# Side-chain replacements in a minibinder against ribonuclease VapC

The target was ribonuclease VapC from Hyphomicrobiales.

Target sequence: MTGYLLDENVLREFSPRGNANVRKWIAGVDDAELRLSVATLFEKRRGAEMLKRRDPERAAAIIRGIANLEKAFADRILPVDATVVEEWTRLLGAKNKDRWDLALAATARVHRLVLVTRNIKDFEGRGTRLLNPFTDPPERIEP

Starting binder sequence: MYTKEEIKKLAKSPRMYDRITAILAFEEYDAAVSGASSSSGGLSKEEREEFERYRKELFEFVAEAQ

Predicted complex (target, then binder):
Amino acid sequence: MTGYLLDENVLREFSPRGNANVRKWIAGVDDAELRLSVATLFEKRRGAEMLKRRDPERAAAIIRGIANLEKAFADRILPVDATVVEEWTRLLGAKNKDRWDLALAATARVHRLVLVTRNIKDFEGRGTRLLNPFTDPPERIEP
Amino acid sequence: MYTKEEIKKLAKSPRMYDRITAILAFEEYDAAVSGASSSSGGLSKEEREEFERYRKELFEFVAEAQ
Repeated sequence: MTGYLLDENVLREFSPRGNANVRKWIAGVDDAELRLSVATLFEKRRGAEMLKRRDPERAAAIIRGIANLEKAFADRILPVDATVVEEWTRLLGAKNKDRWDLALAATARVHRLVLVTRNIKDFEGRGTRLLNPFTDPPERIEP
Repeated sequence: MYTKEEIKKLAKSPRMYDRITAILAFEEYDAAVSGASSSSGGLSKEEREEFERYRKELFEFVAEAQ
């Protein structure tokens, strides 16, 4: 049951100048264990949208990169469907403020995945399995 | 940075993380080249055609290597 859901910050570290610890960790993970959420790609796409006025050519290149990532991950990109939304609202609780990052935690819980993120403290106490690959050894939290 | 040849090699890899590395590296290259092509000192027609062919080739390698 070792599947890994990547957040956007971890995905960025696959780049040539990526964090050495993250790249070491990912090199040891089987391809079949990797997952993305549409929420992961949404954040990257939103970043391109915000860049559009200042640097439209770079924004377009980022959008093309997203299309390439969609092809590479294919059926390993998980939707934010009704089941995930139900869990997401449960994690939000009675608070008035939306937490977009909890969509990833909800997805991980629904699909029994480990959420891979630098921001472990943001998700502690919510019953999500967590791994921070930016440390050596990686920091793990089991609920 | 990675050269075009290094990116192409990674894009053909049987390992997904290599292909993702290639995608992200190409994105940086794509942004740099696209910006240059939009200025008065940009790419020649031949250079632009070569770049577009390379971009399509990368996309096909990523899709086929699944």

All structures and binding effects described here were predicted by computation rather than measured.

## I23D

Binder I23, in helix 2, lay against target G65, N68 and L69. Its replacement by aspartate was computed to be strongly unfavorable and was discarded. No reliable binding mode emerged, probably because burying a carboxylate against this uncharged patch costs too much hydration.

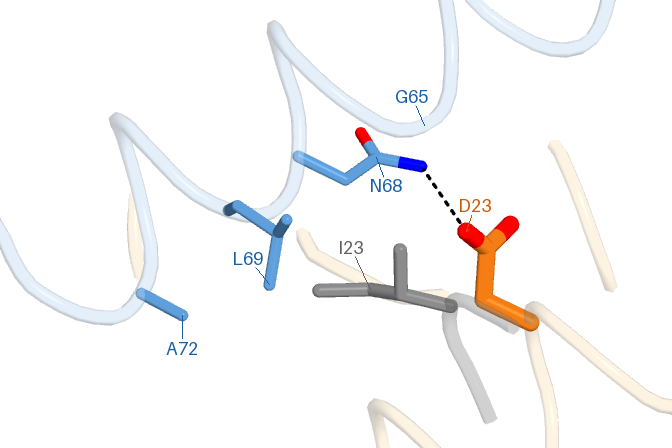
I23D beside target G65, N68, L69 and A72, with the old side chain gray, the new one orange and target residues blue. Only one of the repeated predictions is pictured each time, with dashes for its possible hydrogen bonds; some don't hold up in repeat predictions, and the text doesn't count them.

## Y17A

This replacement removed a helix 2 ring that contacted target F14 and I26. Predicted affinity was higher, and the variant became the parent sequence. A17 retained the contact with target F14. The tyrosine may have been too bulky to let the helix seat well.

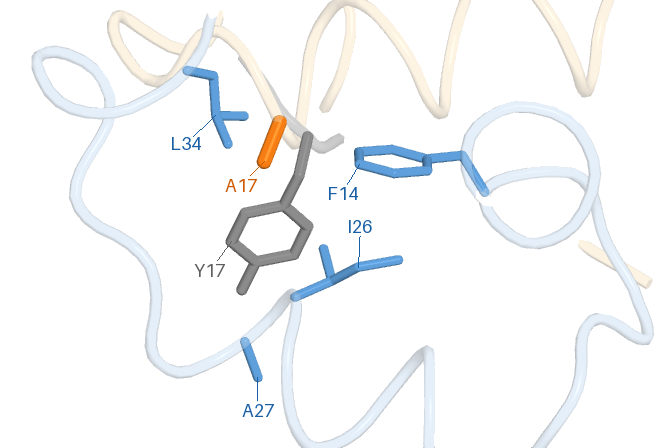
Y17A with target F14, I26, A27 and L34.

## Y2D and M16R

Binder loop residue Y2 rested on target P16, while M16 in helix 2 touched target D31, L34, F73 and R76. The double variant was expected to be a weaker binder and was dropped. D2 made no lasting contact. R16 formed a salt bridge with target D31, but lost L34 and approached the like charge of R76. Lost nonpolar packing at either position could have been responsible.

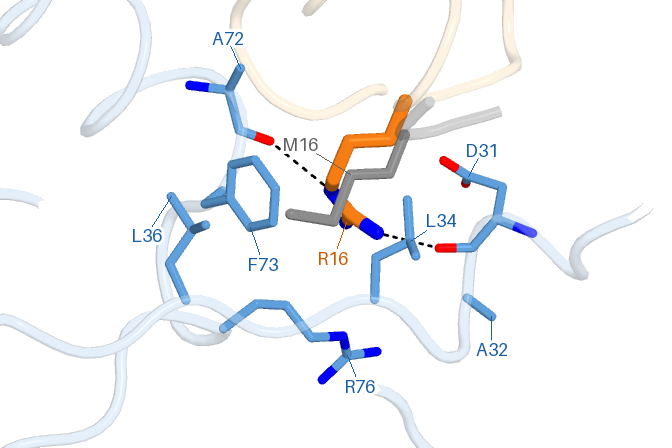
M16R among target D31, L34, A72, F73 and R76.

## F59E and V62F

In binder helix 3, F59 lay on target N68 and V62 grazed target A72. Together the replacements were computed to be favorable, and both entered the parent sequence. F62 now covered target N68, which E59 only brushed, and binder I23 gained contact with target G65. An aromatic ring may be better placed at position 62, although neither replacement was made alone.

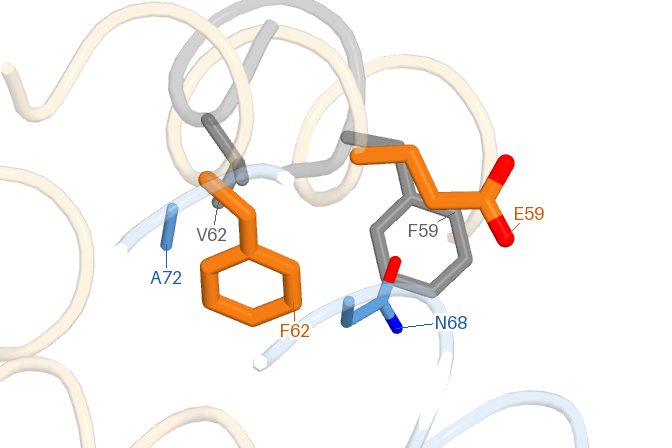
V62F and F59E near target N68 and A72.

## I20F and A31P

In helix 2, I20 met target L11, F14 and F73, and A31 met target R58. Predicted affinity was far lower for this pair, so the parent sequence stood. F20 additionally reached target L36 and L69, whereas P31 had no steady partner. The ring may have crowded the hydrophobic patch, or proline, lacking an amide hydrogen, may have distorted the helix.

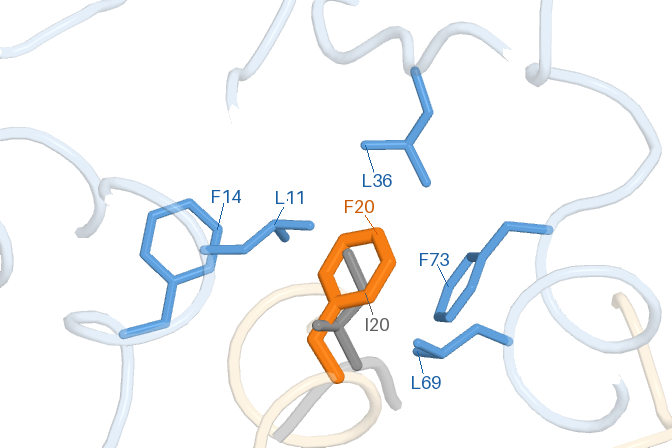
I20F among target L11, F14, L36, L69 and F73.

## G35S

Binder G35, in helix 2, made only glancing contact with target E57. Serine was computed to be about neutral and was not retained. It merely skimmed target D55 and E57, suggesting a position too peripheral for a small hydroxyl to matter.

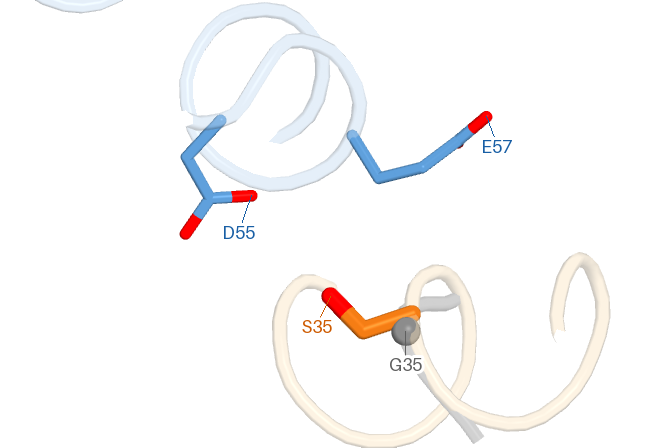
G35S near target D55 and E57.

## Y2M

Here methionine replaced the loop tyrosine lying on target P16. Predicted affinity was essentially unchanged, and Y2 stayed. M2 covered the same proline, which apparently accepted a flexible nonpolar chain as readily as a ring.

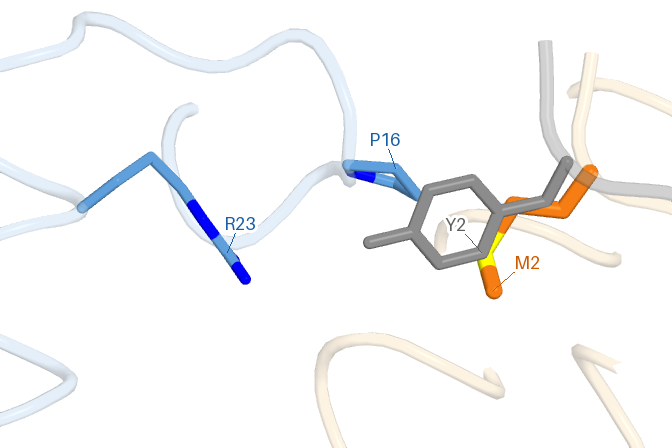
Y2M with target P16 and R23.

## E28P

Binder E28, in helix 2, formed a salt bridge with target R17. The proline variant was expected to bind about as well as the parent sequence and was not adopted. The bridge vanished, and binder L24 lost target F14 and S15. New contacts, including binder I20 with target L69, may have compensated, and exposed salt bridges often contribute little.

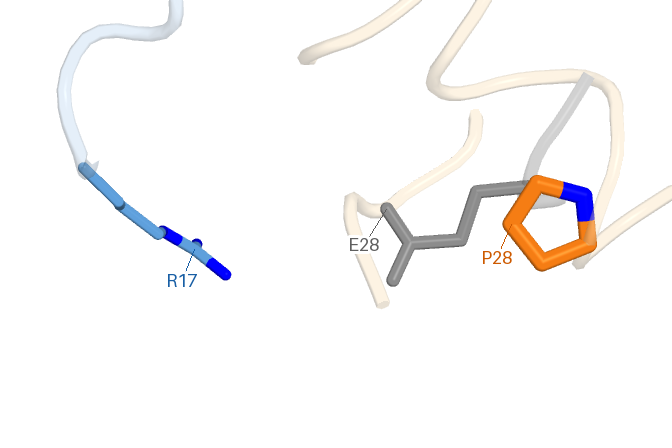
E28P beside target R17.

## L24S and Q66M

L24 in helix 2 leaned on target F14 and S15, and the binder's terminal Q66 hydrogen-bonded to the backbone of target K71. The combination was computed to be highly unfavorable and was rejected. The binder could not be placed with confidence. Exchanging a central leucine for a small polar residue was a plausible cause, but Q66M could also have contributed.

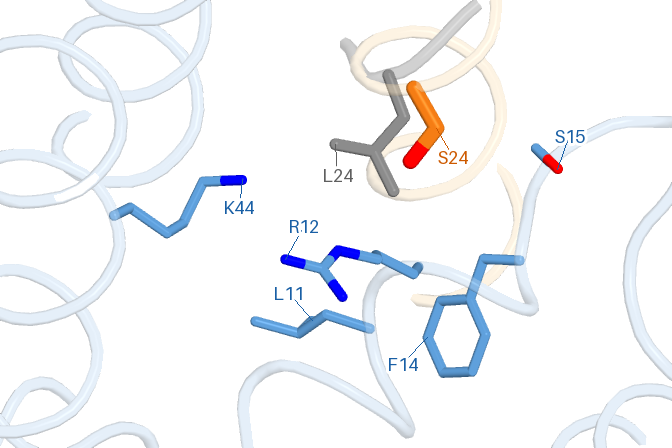
L24S with target L11, R12, F14, S15 and K44.

## R15N and R19M

Binder loop residue R15 lightly touched target I26, A27, V29 and D31, while R19 in helix 2 lay against target F73. With both replaced, predicted affinity was much lower, and the arginines were kept. N15 contacted target D31, and M19 contacted target L69, A72 and F73. The binder also shifted, separating its I20 from target F73 and its I23 from target N68, which may have outweighed the added packing.

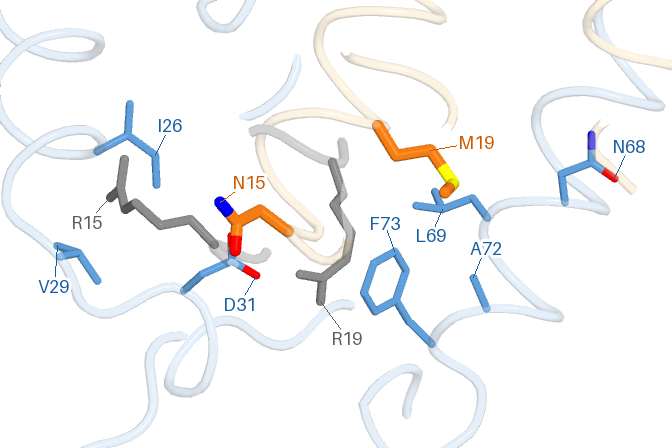
R19M and R15N with target V29, D31, L69, A72 and F73.

## M16K

The side chain of binder M16 nestled among target L34, L36, F73 and R76, and its backbone hydrogen-bonded to target D31. The lysine variant was expected to be a far weaker binder and was set aside. It yielded no dependable bound structure. A positive charge probably suits neither this hydrophobic site nor nearby target R76, consistent with the variant containing M16R.

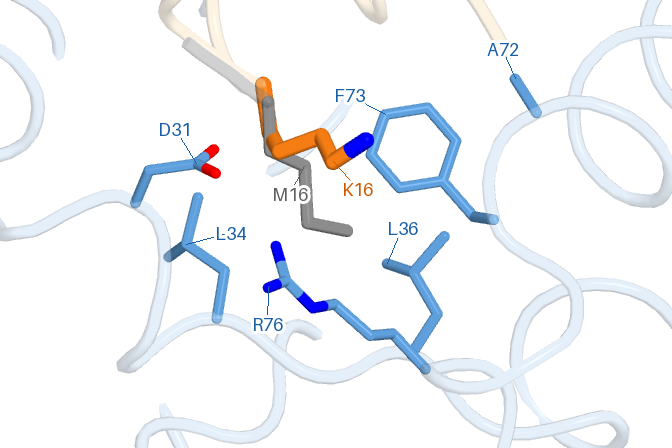
M16K among target D31, L34, L36, F73 and R76.

## R55G

Binder R55, in helix 3, lay against target R64 despite their like charges. Glycine was computed to be unfavorable, so R55 remained. G55 had no persistent target contact. Lost packing, or glycine's poor helix propensity, probably outweighed any relief of repulsion.

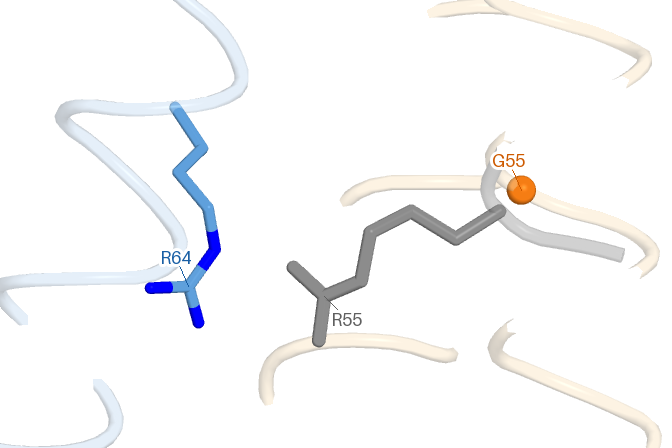
R55G beside target R64.

## F62K

Lysine replaced the helix 3 phenylalanine that covered target N68. Predicted affinity was sharply lower, and F62 was retained. K62 did not engage the target steadily, suggesting that a broad, rigid ring served here better than a flexible, charged chain.

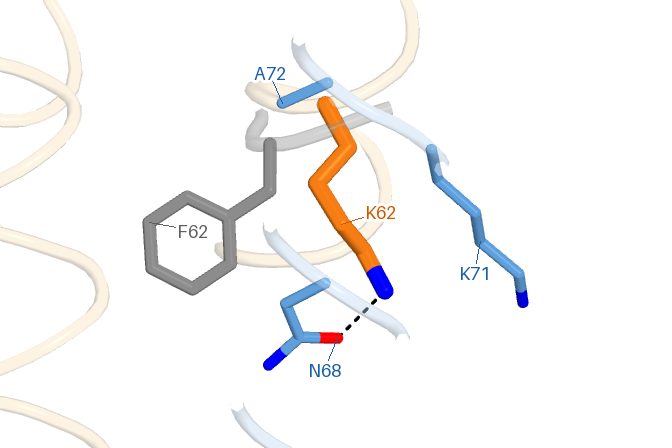
F62K near target N68, K71 and A72.

## F61I

Binder F61, also in helix 3, had no steady contact with the target. The isoleucine variant was expected to be a stronger binder and became the parent sequence. I61 likewise stayed clear of the interface, although binder E27 gained contact with target A61. The contacts did not readily explain the result; altered packing within the binder was one possibility.

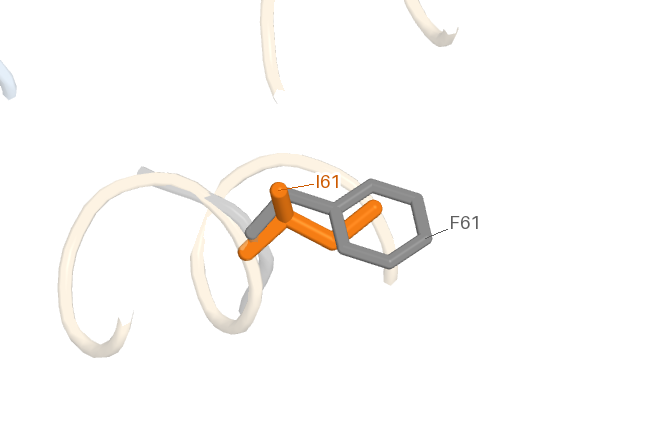
F61I in the binder, with no target residue close enough to be drawn.

## T21F and D30M

In helix 2, T21 touched target P16 and hydrogen-bonded to the backbone of target F14, while D30 touched target A61 and paired with target R64. Predicted affinity was lower with the two replacements, and neither was kept. F21 spread over target F14, S15 and P16 without the hydrogen bond. M30 found no stable partner, and binder S34 lost its hydrogen bond to target R64. The added packing apparently failed to repay these polar losses.

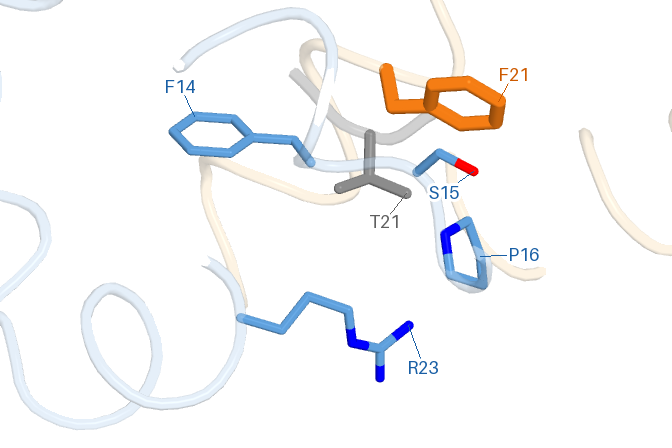
T21F with target F14, S15, P16 and R23.

## I20R and E59Y

Binder I20 sat against target L11, F14 and F73, whereas E59 in helix 3 scarcely reached target N68. This pair was computed to be severely unfavorable and left the parent sequence unchanged. No credible complex was obtained. Forcing a charge into the hydrophobic patch was the likelier cause, though the replacements were not separated.

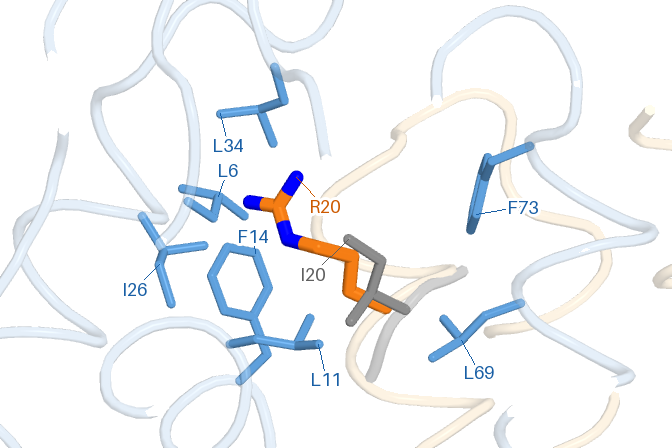
I20R, laid onto the pose of the parent sequence, among target L11, F14, L34, L69 and F73.

## The design with Y17A, F59E, F61I and V62F

The best design overall carried these four replacements, and its predicted affinity was far higher than that of the starting binder.

Final sequence: MYTKEEIKKLAKSPRMADRITAILAFEEYDAAVSGASSSSGGLSKEEREEFERYRKELEEIFAEAQ

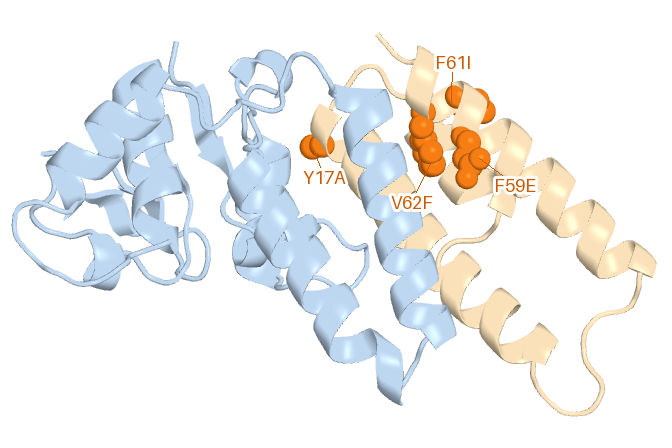
The whole final complex, with the target pale blue, the binder pale orange and the side chains that differ from the start as orange spheres.

## What the predictions favored against VapC

The predictions favored a nonpolar face on binder helix 2: M16 against target L34, L36 and F73; I20 against target L11, F14 and F73; I23 against target G65, N68 and L69; and L24 against target F14 and S15. Position 17 preferred a small alanine to tyrosine. Polar contacts bordered this face, with binder T21 bonding to the backbone of target F14, and binder E27 and D30 pairing with target K44 and R64, respectively. In helix 3, the preferred choices were arginine at 55, isoleucine at 61 and an aromatic ring at 62 over target N68.

The clearest features to avoid were aspartate at binder position 23, lysine at 16 or 62, and glycine at 55. Paired replacements argued less directly against bulk or charge at 20, a small polar residue at 24, and giving up R15 and R19 or T21 and D30. Positions 2, 28 and 35 tolerated the single replacements tried.